Biochemist: A leucine on a helix near the target's C-terminus sits ringed by the binder's hydrophobic side chains. The target is the FAD assembly factor SdhE from Piscirickettsiaceae, and the binder is a nanobody.

Target sequence: MTKMQDSETQQAWLNRTLFQCKRGNLETELLLVAYAPKLLTASKQQQTLFLKLLNESDQDLFYWLLPNSLAQRPSCSWIPEEYQTLIMDIRDNYLISTR

Starting binder: EVQLLESGGGEVQPGGSLRLSCAASGFTLSEYFMSWYRQAPGKQREWVSTIFFSGITEYAESVKGRFTISRDNAKNTLYLQMSSLRAEDTAVYYCAAVEFAEILYKPPFEDAVEYWGQGTLVTVKP

Predicted starting complex, target first:
């Protein structure tokens, strides 16, 4: 949390991260954009994992974030273990914020 | 074919306990947004409890501290543990499954429910 606690550094980091959340699929983008601000108070490990997730293909992100509703294969069996908790947290953050 | 099958309802004295089960078939329960609802005679169906994907739980104020929602992913089953039951808890209890993508576009959550169980009756004696 060293340099990332500087308010200008935190805002610049968030702005860049939000830009990296942009997708061709609106649902995927909405979920990622809603989650990104939570990372300002997250561990560096969690921040790094999120940025790693953002480098996955748009197709993988779509199927992982939008479970089983639009795909023939089970979403859980396709989500890499390292992302499973993060993916569930992203979904839940959106659900809680829209209640 | 998708099915939700509730069980565990019955008649109980005030202060008693019951455990409701909702067995899911035809889909993986942990991939859906799962809730319990109830409908007392002559009343509108009301939300009782929700378990979120990460395991976070929420409860209607009227049941907080008395009811516990949980799931067993290996058995593909949702549970509602009810304790300190009161006469006003008498109702038909329904489990409900909402596809996550539908929530993005269909508020309120009840209107987005894709699958309902048939319900199980809980009667708390006066």
């Amino acid at each position: 949390m060293t340099k990332m606690q500087d308010s200008e550094t935190q805002q610049a980091w968030l702005n860049r991260t939000l830009f990296q959340c942009k997708r061709g699929n609106l649902e995927t983008e909405l979920l990622l954009v809603a989650y990104a601000p939570k990372l300002l108070t997250a561990s560096k490990q969690q921040q790094t994992l999120f940025l790693k997730l953002l480098n996955e293909s748009d197709q993988d992100l779509f199927y992982w974030l939008l479970p089983n509703s639009l795909a023939q294969r089970p979403s859980c069996s396709w989500i890499p273990e390292e992302y499973q908790t993060l993916i569930m947290d992203i979904r839940d953050n959106y659900l809680i914020s829209t209640r | 074919e998708v099915q939700l099958l509730e069980s565990g309802g019955g008649e109980v004295q005030p202060g008693g306990s019951l455990r409701l089960s909702c067995a899911a078939s035809g889909f993986t329960l942990s991939e859906y947004f799962m809730s319990w609802y109830r409908q007392a005679p002559g009343k509108q169906r009301e939300w009782v409890s929700t378990i979120f994907f990460s395991g976070i739980t929420e409860y209607a104020e009227s049941v907080k501290g008395r009811f516990t929602i949980s799931r067993d992913n290996a058995k593909n089953t949702l549970y509602l543990q009810m304790s300190s039951l009161r006469a006003e808890d008498t109702a038909v209890y329904y489990c409900a499954a909402v596809e996550f993508a539908e929530i993005l576009y269909k508020p309120p959550f009840e209107d987005a429910v894709e699958y309902w169980g048939q319900g199980t009756l809980v009667t708390v004696k006066p």

Structural biologist: That is target Leu95, which all three binder CDR loops reach. Numbering runs sequentially along each chain, without an antibody scheme. Every structure and outcome here is computed, and none is confirmed by experiment. Each trial makes swaps in the template, meaning the best binder so far.

Biochemist: What happens to binding if we go with Phe52Thr and Ile103Met?

Structural biologist: It is predicted to get much weaker. In the template, Phe52 in CDR2 lies against target Asp92, Leu95 and Ile96, while Ile103 in CDR3 touches Leu95. The variant has no reliable placement. Threonine may be too small to cover that patch, but either swap could be responsible.

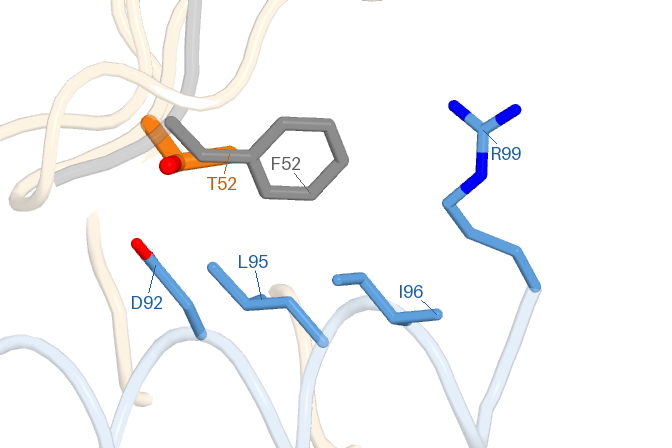
Phe52Thr overlaid on the template's pose near target Asp92, Leu95 and Ile96, with the old side chain gray, the new one orange and target residues blue. Throughout, dashed lines are the polar contacts of just the one model drawn; a bond that most other predictions lack is treated as absent in the text.

Biochemist: Hypothetically, would Leu104Phe make binding worse or better?

Structural biologist: Better, by prediction, so this becomes the template. Leu104 in CDR3 touches target Glu27 and Tyr94. Phenylalanine keeps both and also reaches target Leu30 and Leu31. That wider hydrophobic coverage probably outweighs binder Tyr105 no longer resting against Glu27.

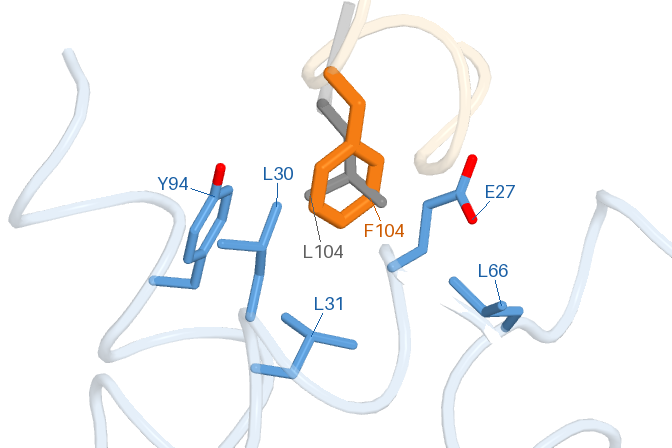
Leu104Phe with target Glu27, Leu30, Leu31 and Tyr94.

Biochemist: Would the Ser54Gly variant be a stronger or a weaker candidate?

Structural biologist: Far weaker, the prediction suggests. Ser54 in CDR2 hydrogen-bonds to target Asp92 through both backbone and side chain. Glycine removes the hydroxyl and may loosen the loop, which could explain why no convincing complex emerges.

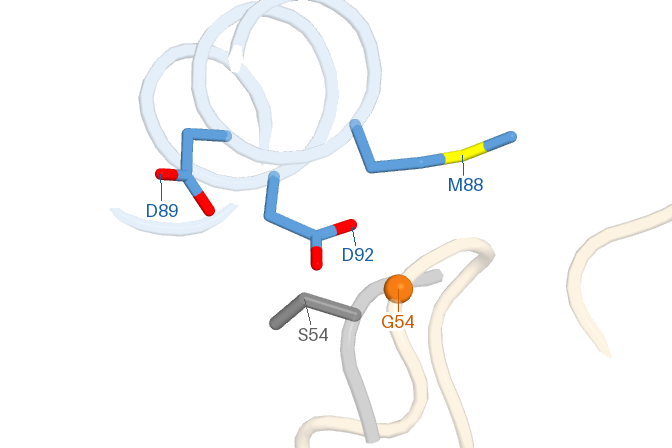
Ser54Gly beside target Met88, Asp89 and Asp92.

Biochemist: How is the thermodynamic favourability of binding affected by Phe33Ile with Ile103Leu?

Structural biologist: It is predicted to go up, and both swaps enter the template. Position 33 in CDR1 and position 103 each still touch target Leu95, though binder Phe53 and Phe109 lose contact with it. Binder Ile56 now meets target Ile96, binder Glu99 gains a hydrogen bond to target Ser69, and binder Phe104 gains a backbone hydrogen bond to target Tyr94. Reshaping the cluster may let its neighbours settle, but neither swap can take sole credit.

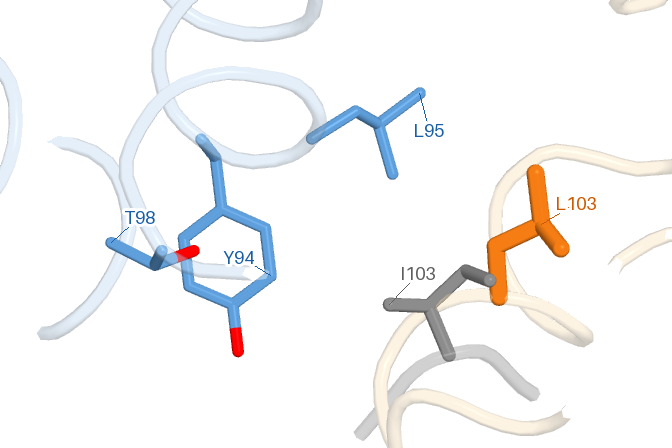
Ile103Leu with target Tyr94, Leu95 and Thr98.

Biochemist: Would Phe53Tyr with Phe104Asn hurt how this binder sticks?

Structural biologist: Yes, it's predicted to hurt badly. Tyr53 in CDR2 keeps the old contacts with target Met88, Arg91 and Asp92 and adds Leu95. Asn104, however, finds no stable partner where phenylalanine covers target Glu27, Leu30, Leu31 and Tyr94. The binder shifts, and its Leu103 leaves Leu95 for that patch. A small polar amide probably suits this greasy surface poorly, though the trial doesn't isolate it.

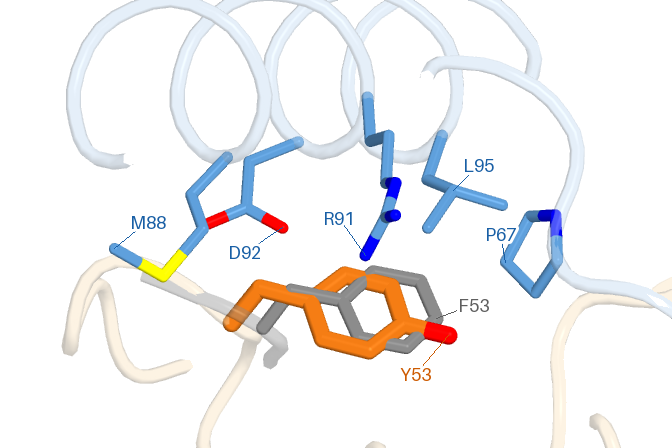
Phe53Tyr with target Met88, Arg91, Asp92 and Leu95.

Biochemist: What happens if we try Ser54Gly on the current template?

Structural biologist: Predicted binding again gets much weaker, and the variant cannot be placed with confidence. The changes at 33 and 103 apparently don't make up for losing the hydroxyl's bond to target Asp92.

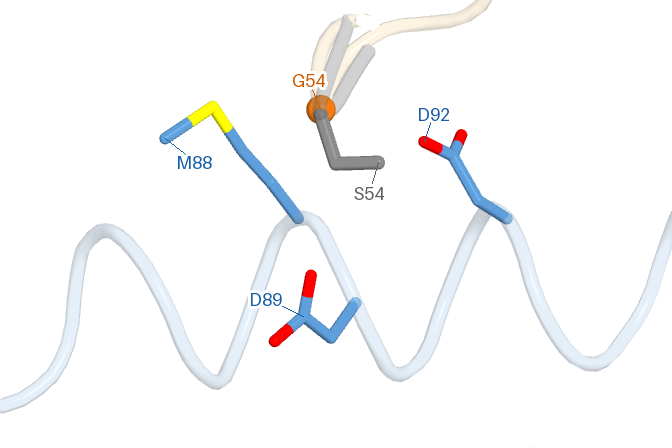
Ser54Gly overlaid on the template's pose near target Met88, Asp89 and Asp92.

Biochemist: Would Phe53Leu with Phe104Leu make it a worse binder or a better one?

Structural biologist: Worse, as modelled. Leu53 keeps target Met88, Arg91 and the backbone bond to Asp92, but no longer presses against that aspartate. Leu104 trades target Leu30 and Leu31 for Leu66, which binder Phe100 stops touching. Together the smaller side chains seem to fill the interface less well.

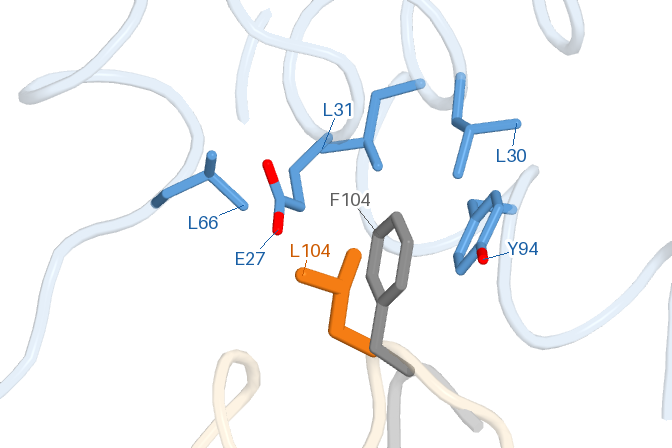
Phe104Leu with target Glu27, Leu30, Leu31, Leu66 and Tyr94.

Biochemist: Is a variant with Ser54Tyr and Gly55His a stronger or a weaker candidate?

Structural biologist: Much weaker, by prediction. Tyr54 lies across target Thr85, Met88 and Asp89 and keeps the backbone bond to Asp92, but serine's side-chain bond is gone. His55, like the glycine, only grazes Asp92. Added packing seems a poor substitute for that bond, although losing glycine's flexibility may also strain the loop.

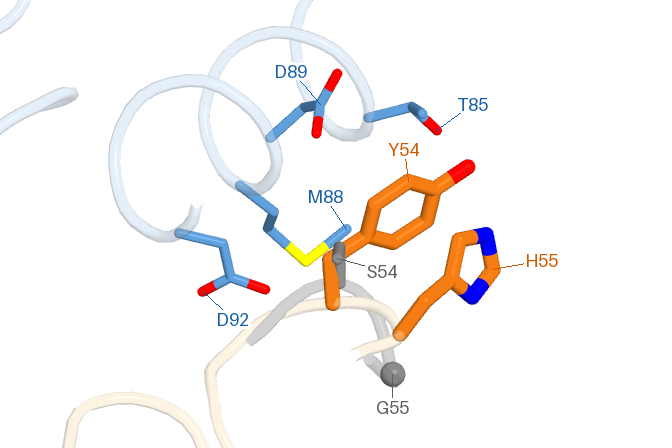
Ser54Tyr and Gly55His with target Thr85, Met88, Asp89 and Asp92.

Biochemist: How do Ser54Gly and Phe104Leu together affect the favourability of binding?

Structural biologist: It is computed to drop sharply. The swaps remove the hydroxyl that bonds to target Asp92 and the ring that covers target Leu30 and Leu31. There is no trustworthy structure to read, but Ser54Gly alone is already very costly.

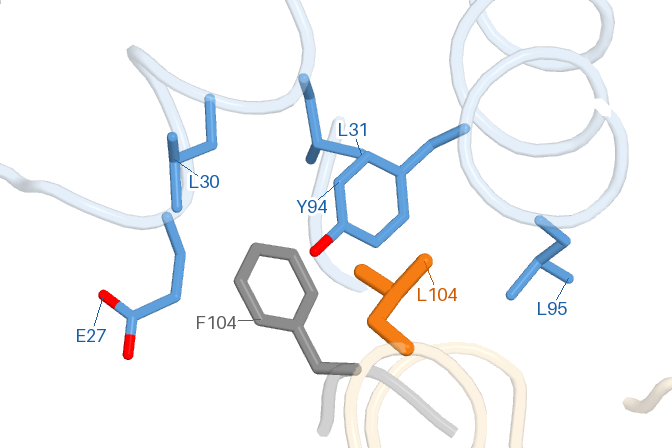
Phe104Leu overlaid on the template's pose near target Glu27, Leu30, Leu31 and Tyr94.

Biochemist: Would Tyr32His with Ser54Leu hurt the binder's grip?

Structural biologist: Yes, a large loss is predicted, with no dependable pose. Tyr32 in CDR1 only brushes target Ser69, whereas Ser54 bonds directly to target Asp92. Leucine offers that carboxylate no side-chain hydrogen bond, making it the likelier cause, though histidine may contribute.

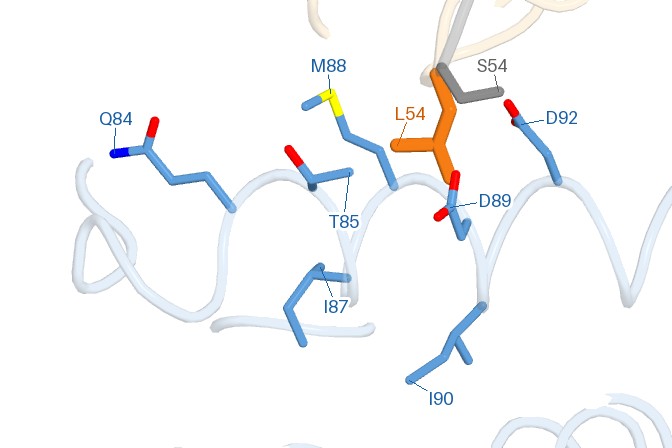
Ser54Leu overlaid on the template's pose near target Met88, Asp89 and Asp92.

Biochemist: What happens to binding with Phe104Leu and Phe109Trp?

Structural biologist: It is predicted to improve, and the template takes both swaps. Phe109 in CDR3 touches target Arg99, while the larger tryptophan spans both Arg99 and Leu95. Leu104 gives up target Leu30 but keeps Glu27, Leu31 and Tyr94. Hydrogen bonds from binder Glu99 to target Ser69 and binder Lys106 to target Thr98 disappear. Since phenylalanine beats leucine at 104 as a single swap, the tryptophan plausibly helps, but only the pair is compared here.

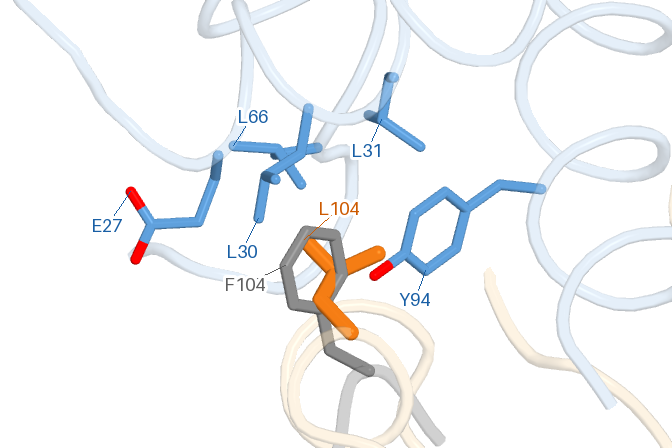
Phe104Leu with target Glu27, Leu30, Leu31 and Tyr94.

Biochemist: Hypothetically, would Phe53Ile with Phe100Val make binding worse or better?

Structural biologist: Far worse, in the prediction. Phe53 covers target Met88, Arg91 and Asp92, and Phe100 in CDR3 sits among target Leu31, Leu66, Arg91 and Leu95. Short, branched side chains probably cannot span those surfaces, although the variant's placement is too uncertain to tell.

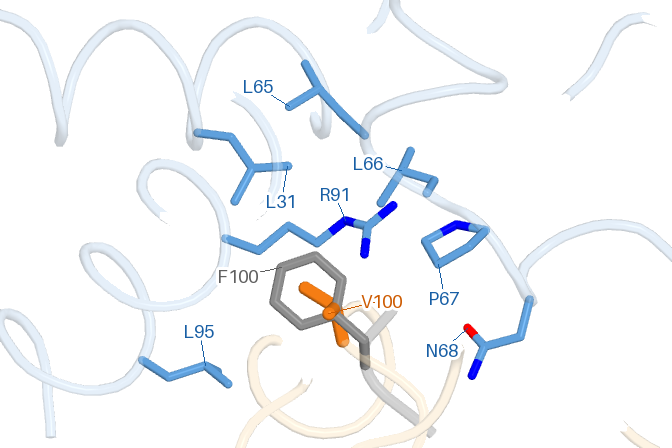
Phe100Val overlaid on the template's pose near target Leu31, Leu66, Arg91 and Leu95.

Biochemist: Would Ser54Phe with Leu104Val give a stronger or a weaker candidate?

Structural biologist: A much weaker one is expected, and no clear binding mode appears. Phenylalanine cannot reproduce serine's side-chain bond to target Asp92, and valine has less reach toward target Glu27, Leu31 and Tyr94. Both could matter.

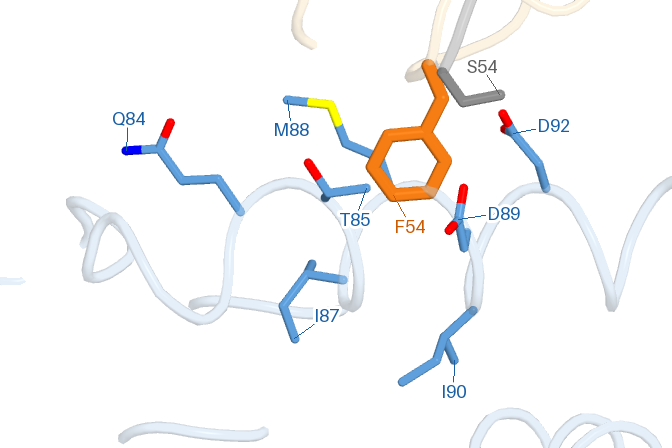
Ser54Phe overlaid on the template's pose near target Met88, Asp89 and Asp92.

Biochemist: How is the favourability of binding affected by Ser54Phe alone?

Structural biologist: It falls steeply in the prediction, again without a reliable pose, so the valine isn't needed for a large loss. With tiny glycine and bulky phenylalanine both faring badly, I infer that target Asp92 favours a small hydrogen-bond donor here.

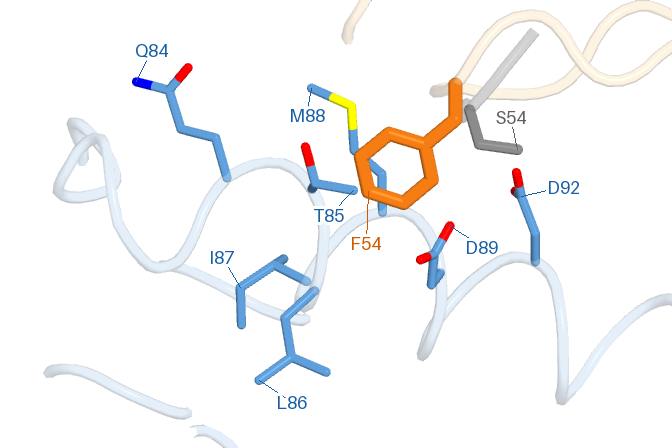
Ser54Phe overlaid on the template's pose beside target Thr85, Met88, Asp89 and Asp92.

Biochemist: Would Tyr32Trp with Phe53Glu hurt how it sticks?

Structural biologist: Yes, it's predicted to hurt a great deal. Tyr32 skims target Asn68 in this template, and Trp32 makes no consistent contact. Glu53 still touches target Met88 and forms a salt bridge with Arg91, but it loses the backbone bond to Asp92 and puts a negative charge beside that carboxylate. Repulsion and the missing ring may outweigh the salt bridge.

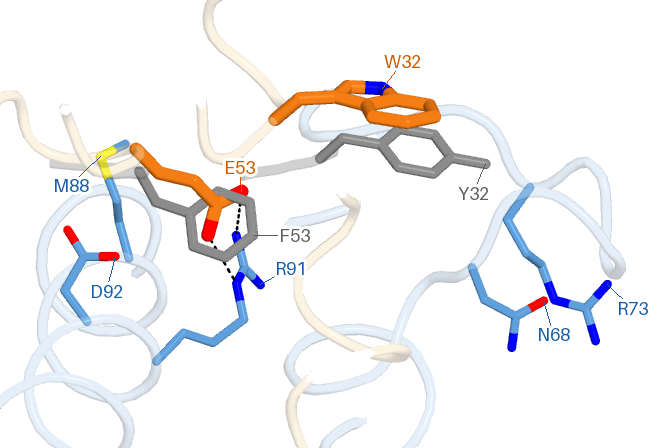
Phe53Glu and Tyr32Trp with target Asn68, Met88, Arg91 and Asp92.

Biochemist: What happens to binding if we go with Tyr32Ala?

Structural biologist: It is predicted to get weaker. Tyrosine hardly touches target Asn68, whereas Ala32 meets target Leu70, as binder Phe27 and Glu99 now do too. Those gains don't explain the loss. Perhaps the tyrosine supports the binder's own loops.

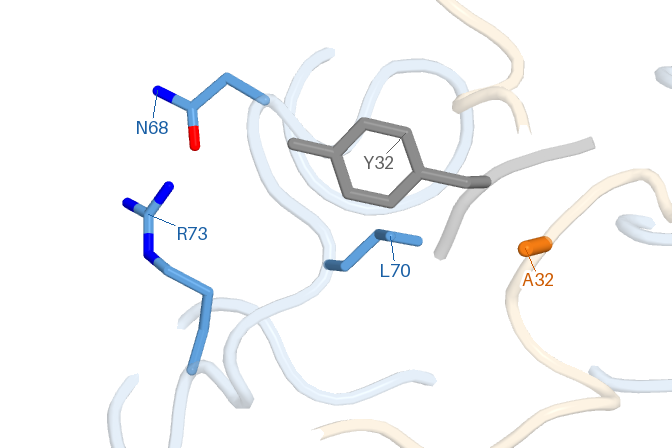
Tyr32Ala with target Asn68, Leu70 and Arg73.

Biochemist: Would Phe100Trp with Leu104Phe make this binder worse or better?

Structural biologist: Worse, as computed. Trp100 keeps target Leu66, Arg91 and Leu95 but exchanges Leu31 for Pro67. Phe104 adds target Pro67 and Leu70 but lacks leucine's backbone bond to Tyr94. Phenylalanine at 104 helps in the starting design, so the cost may come from the tryptophan or from enlarging both neighbours at once.

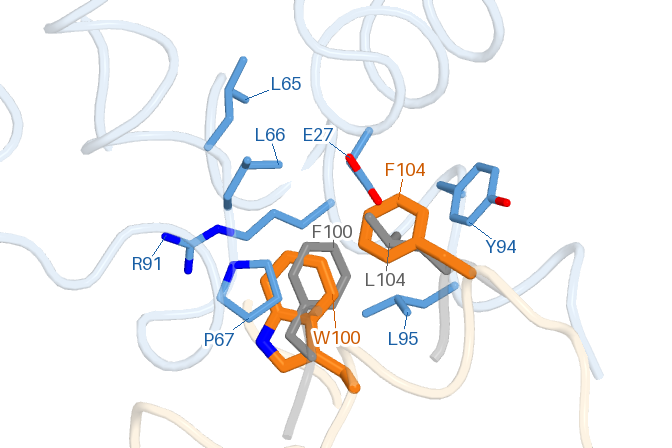
Phe100Trp and Leu104Phe with target Glu27, Leu66, Pro67, Arg91, Tyr94 and Leu95.

Biochemist: Would Phe53Leu by itself make a stronger or a weaker candidate?

Structural biologist: Far weaker, the prediction says. Leucine still touches target Met88, Arg91 and Asp92 and keeps the backbone bond. Binder Phe100 trades target Leu66 for Tyr94, and binder Leu104 picks up Leu66. Such modest changes don't account for the size of the drop, though a flat ring may fit this helix face more closely.

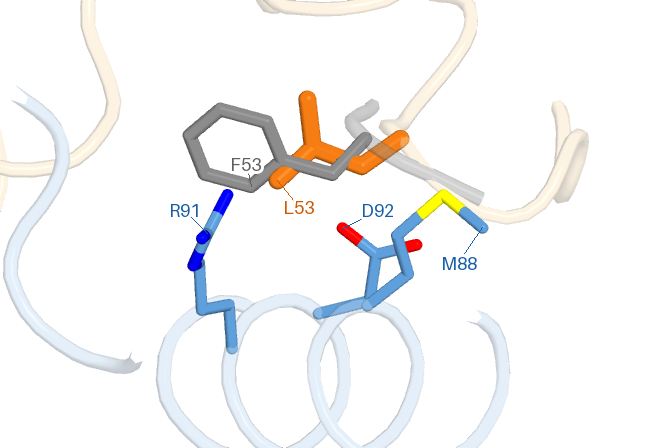
Phe53Leu with target Met88, Arg91 and Asp92.

Biochemist: How does Trp109Tyr affect the favourability of binding?

Structural biologist: It is predicted to be about the same, so the template keeps tryptophan. Trp109 rests on target Leu95 and Arg99, while tyrosine only grazes them. Close packing here therefore seems dispensable, which cautions against crediting the earlier gain simply to tryptophan reaching Leu95.

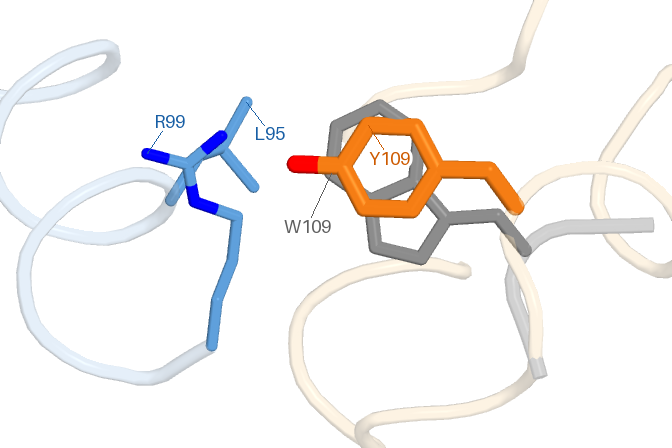
Trp109Tyr with target Leu95 and Arg99.

Biochemist: Which design ranks highest overall?

Structural biologist: The one carrying Phe33Ile, Ile103Leu and Phe109Trp, with position 104 back at its starting leucine. Its predicted binding is far better than the starting design's, and its interface is modelled with confidence.

Final binder: EVQLLESGGGEVQPGGSLRLSCAASGFTLSEYIMSWYRQAPGKQREWVSTIFFSGITEYAESVKGRFTISRDNAKNTLYLQMSSLRAEDTAVYYCAAVEFAELLYKPPWEDAVEYWGQGTLVTVKP

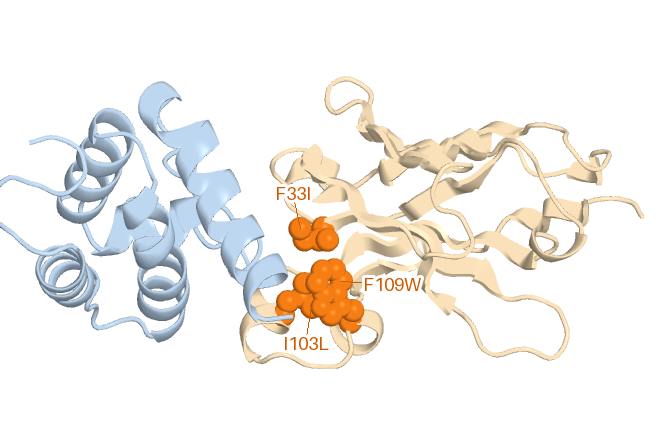
The whole final complex, with the target pale blue, the binder pale orange and side chains that differ from the start as orange spheres.

Biochemist: So what does this target want from a binder?

Structural biologist: The predictions favour a largely hydrophobic interface with a precise polar anchor. In CDR2, that means Ser54 bonding to target Asp92 and a phenylalanine at 53 over target Met88 and Arg91. Binder Phe52 and Phe100 also look worth keeping, though they are changed only in paired swaps. Around target Leu95, the favoured set is aliphatic Ile33 and Leu103 with an aromatic at 109, where tryptophan and tyrosine fare alike. Position 104 suits leucine or phenylalanine against target Leu31 and Tyr94, depending on its neighbours. Binder Glu58 pairs with target Arg99 and binder Tyr105 bonds to target Glu27, but no trial tests either.

The predictions argue most clearly against replacing Ser54, putting leucine at 53 or trimming Tyr32 to alanine. Paired swaps also warn against a negative charge beside target Asp92, a small polar residue at 104, and either shrinking or enlarging Phe100.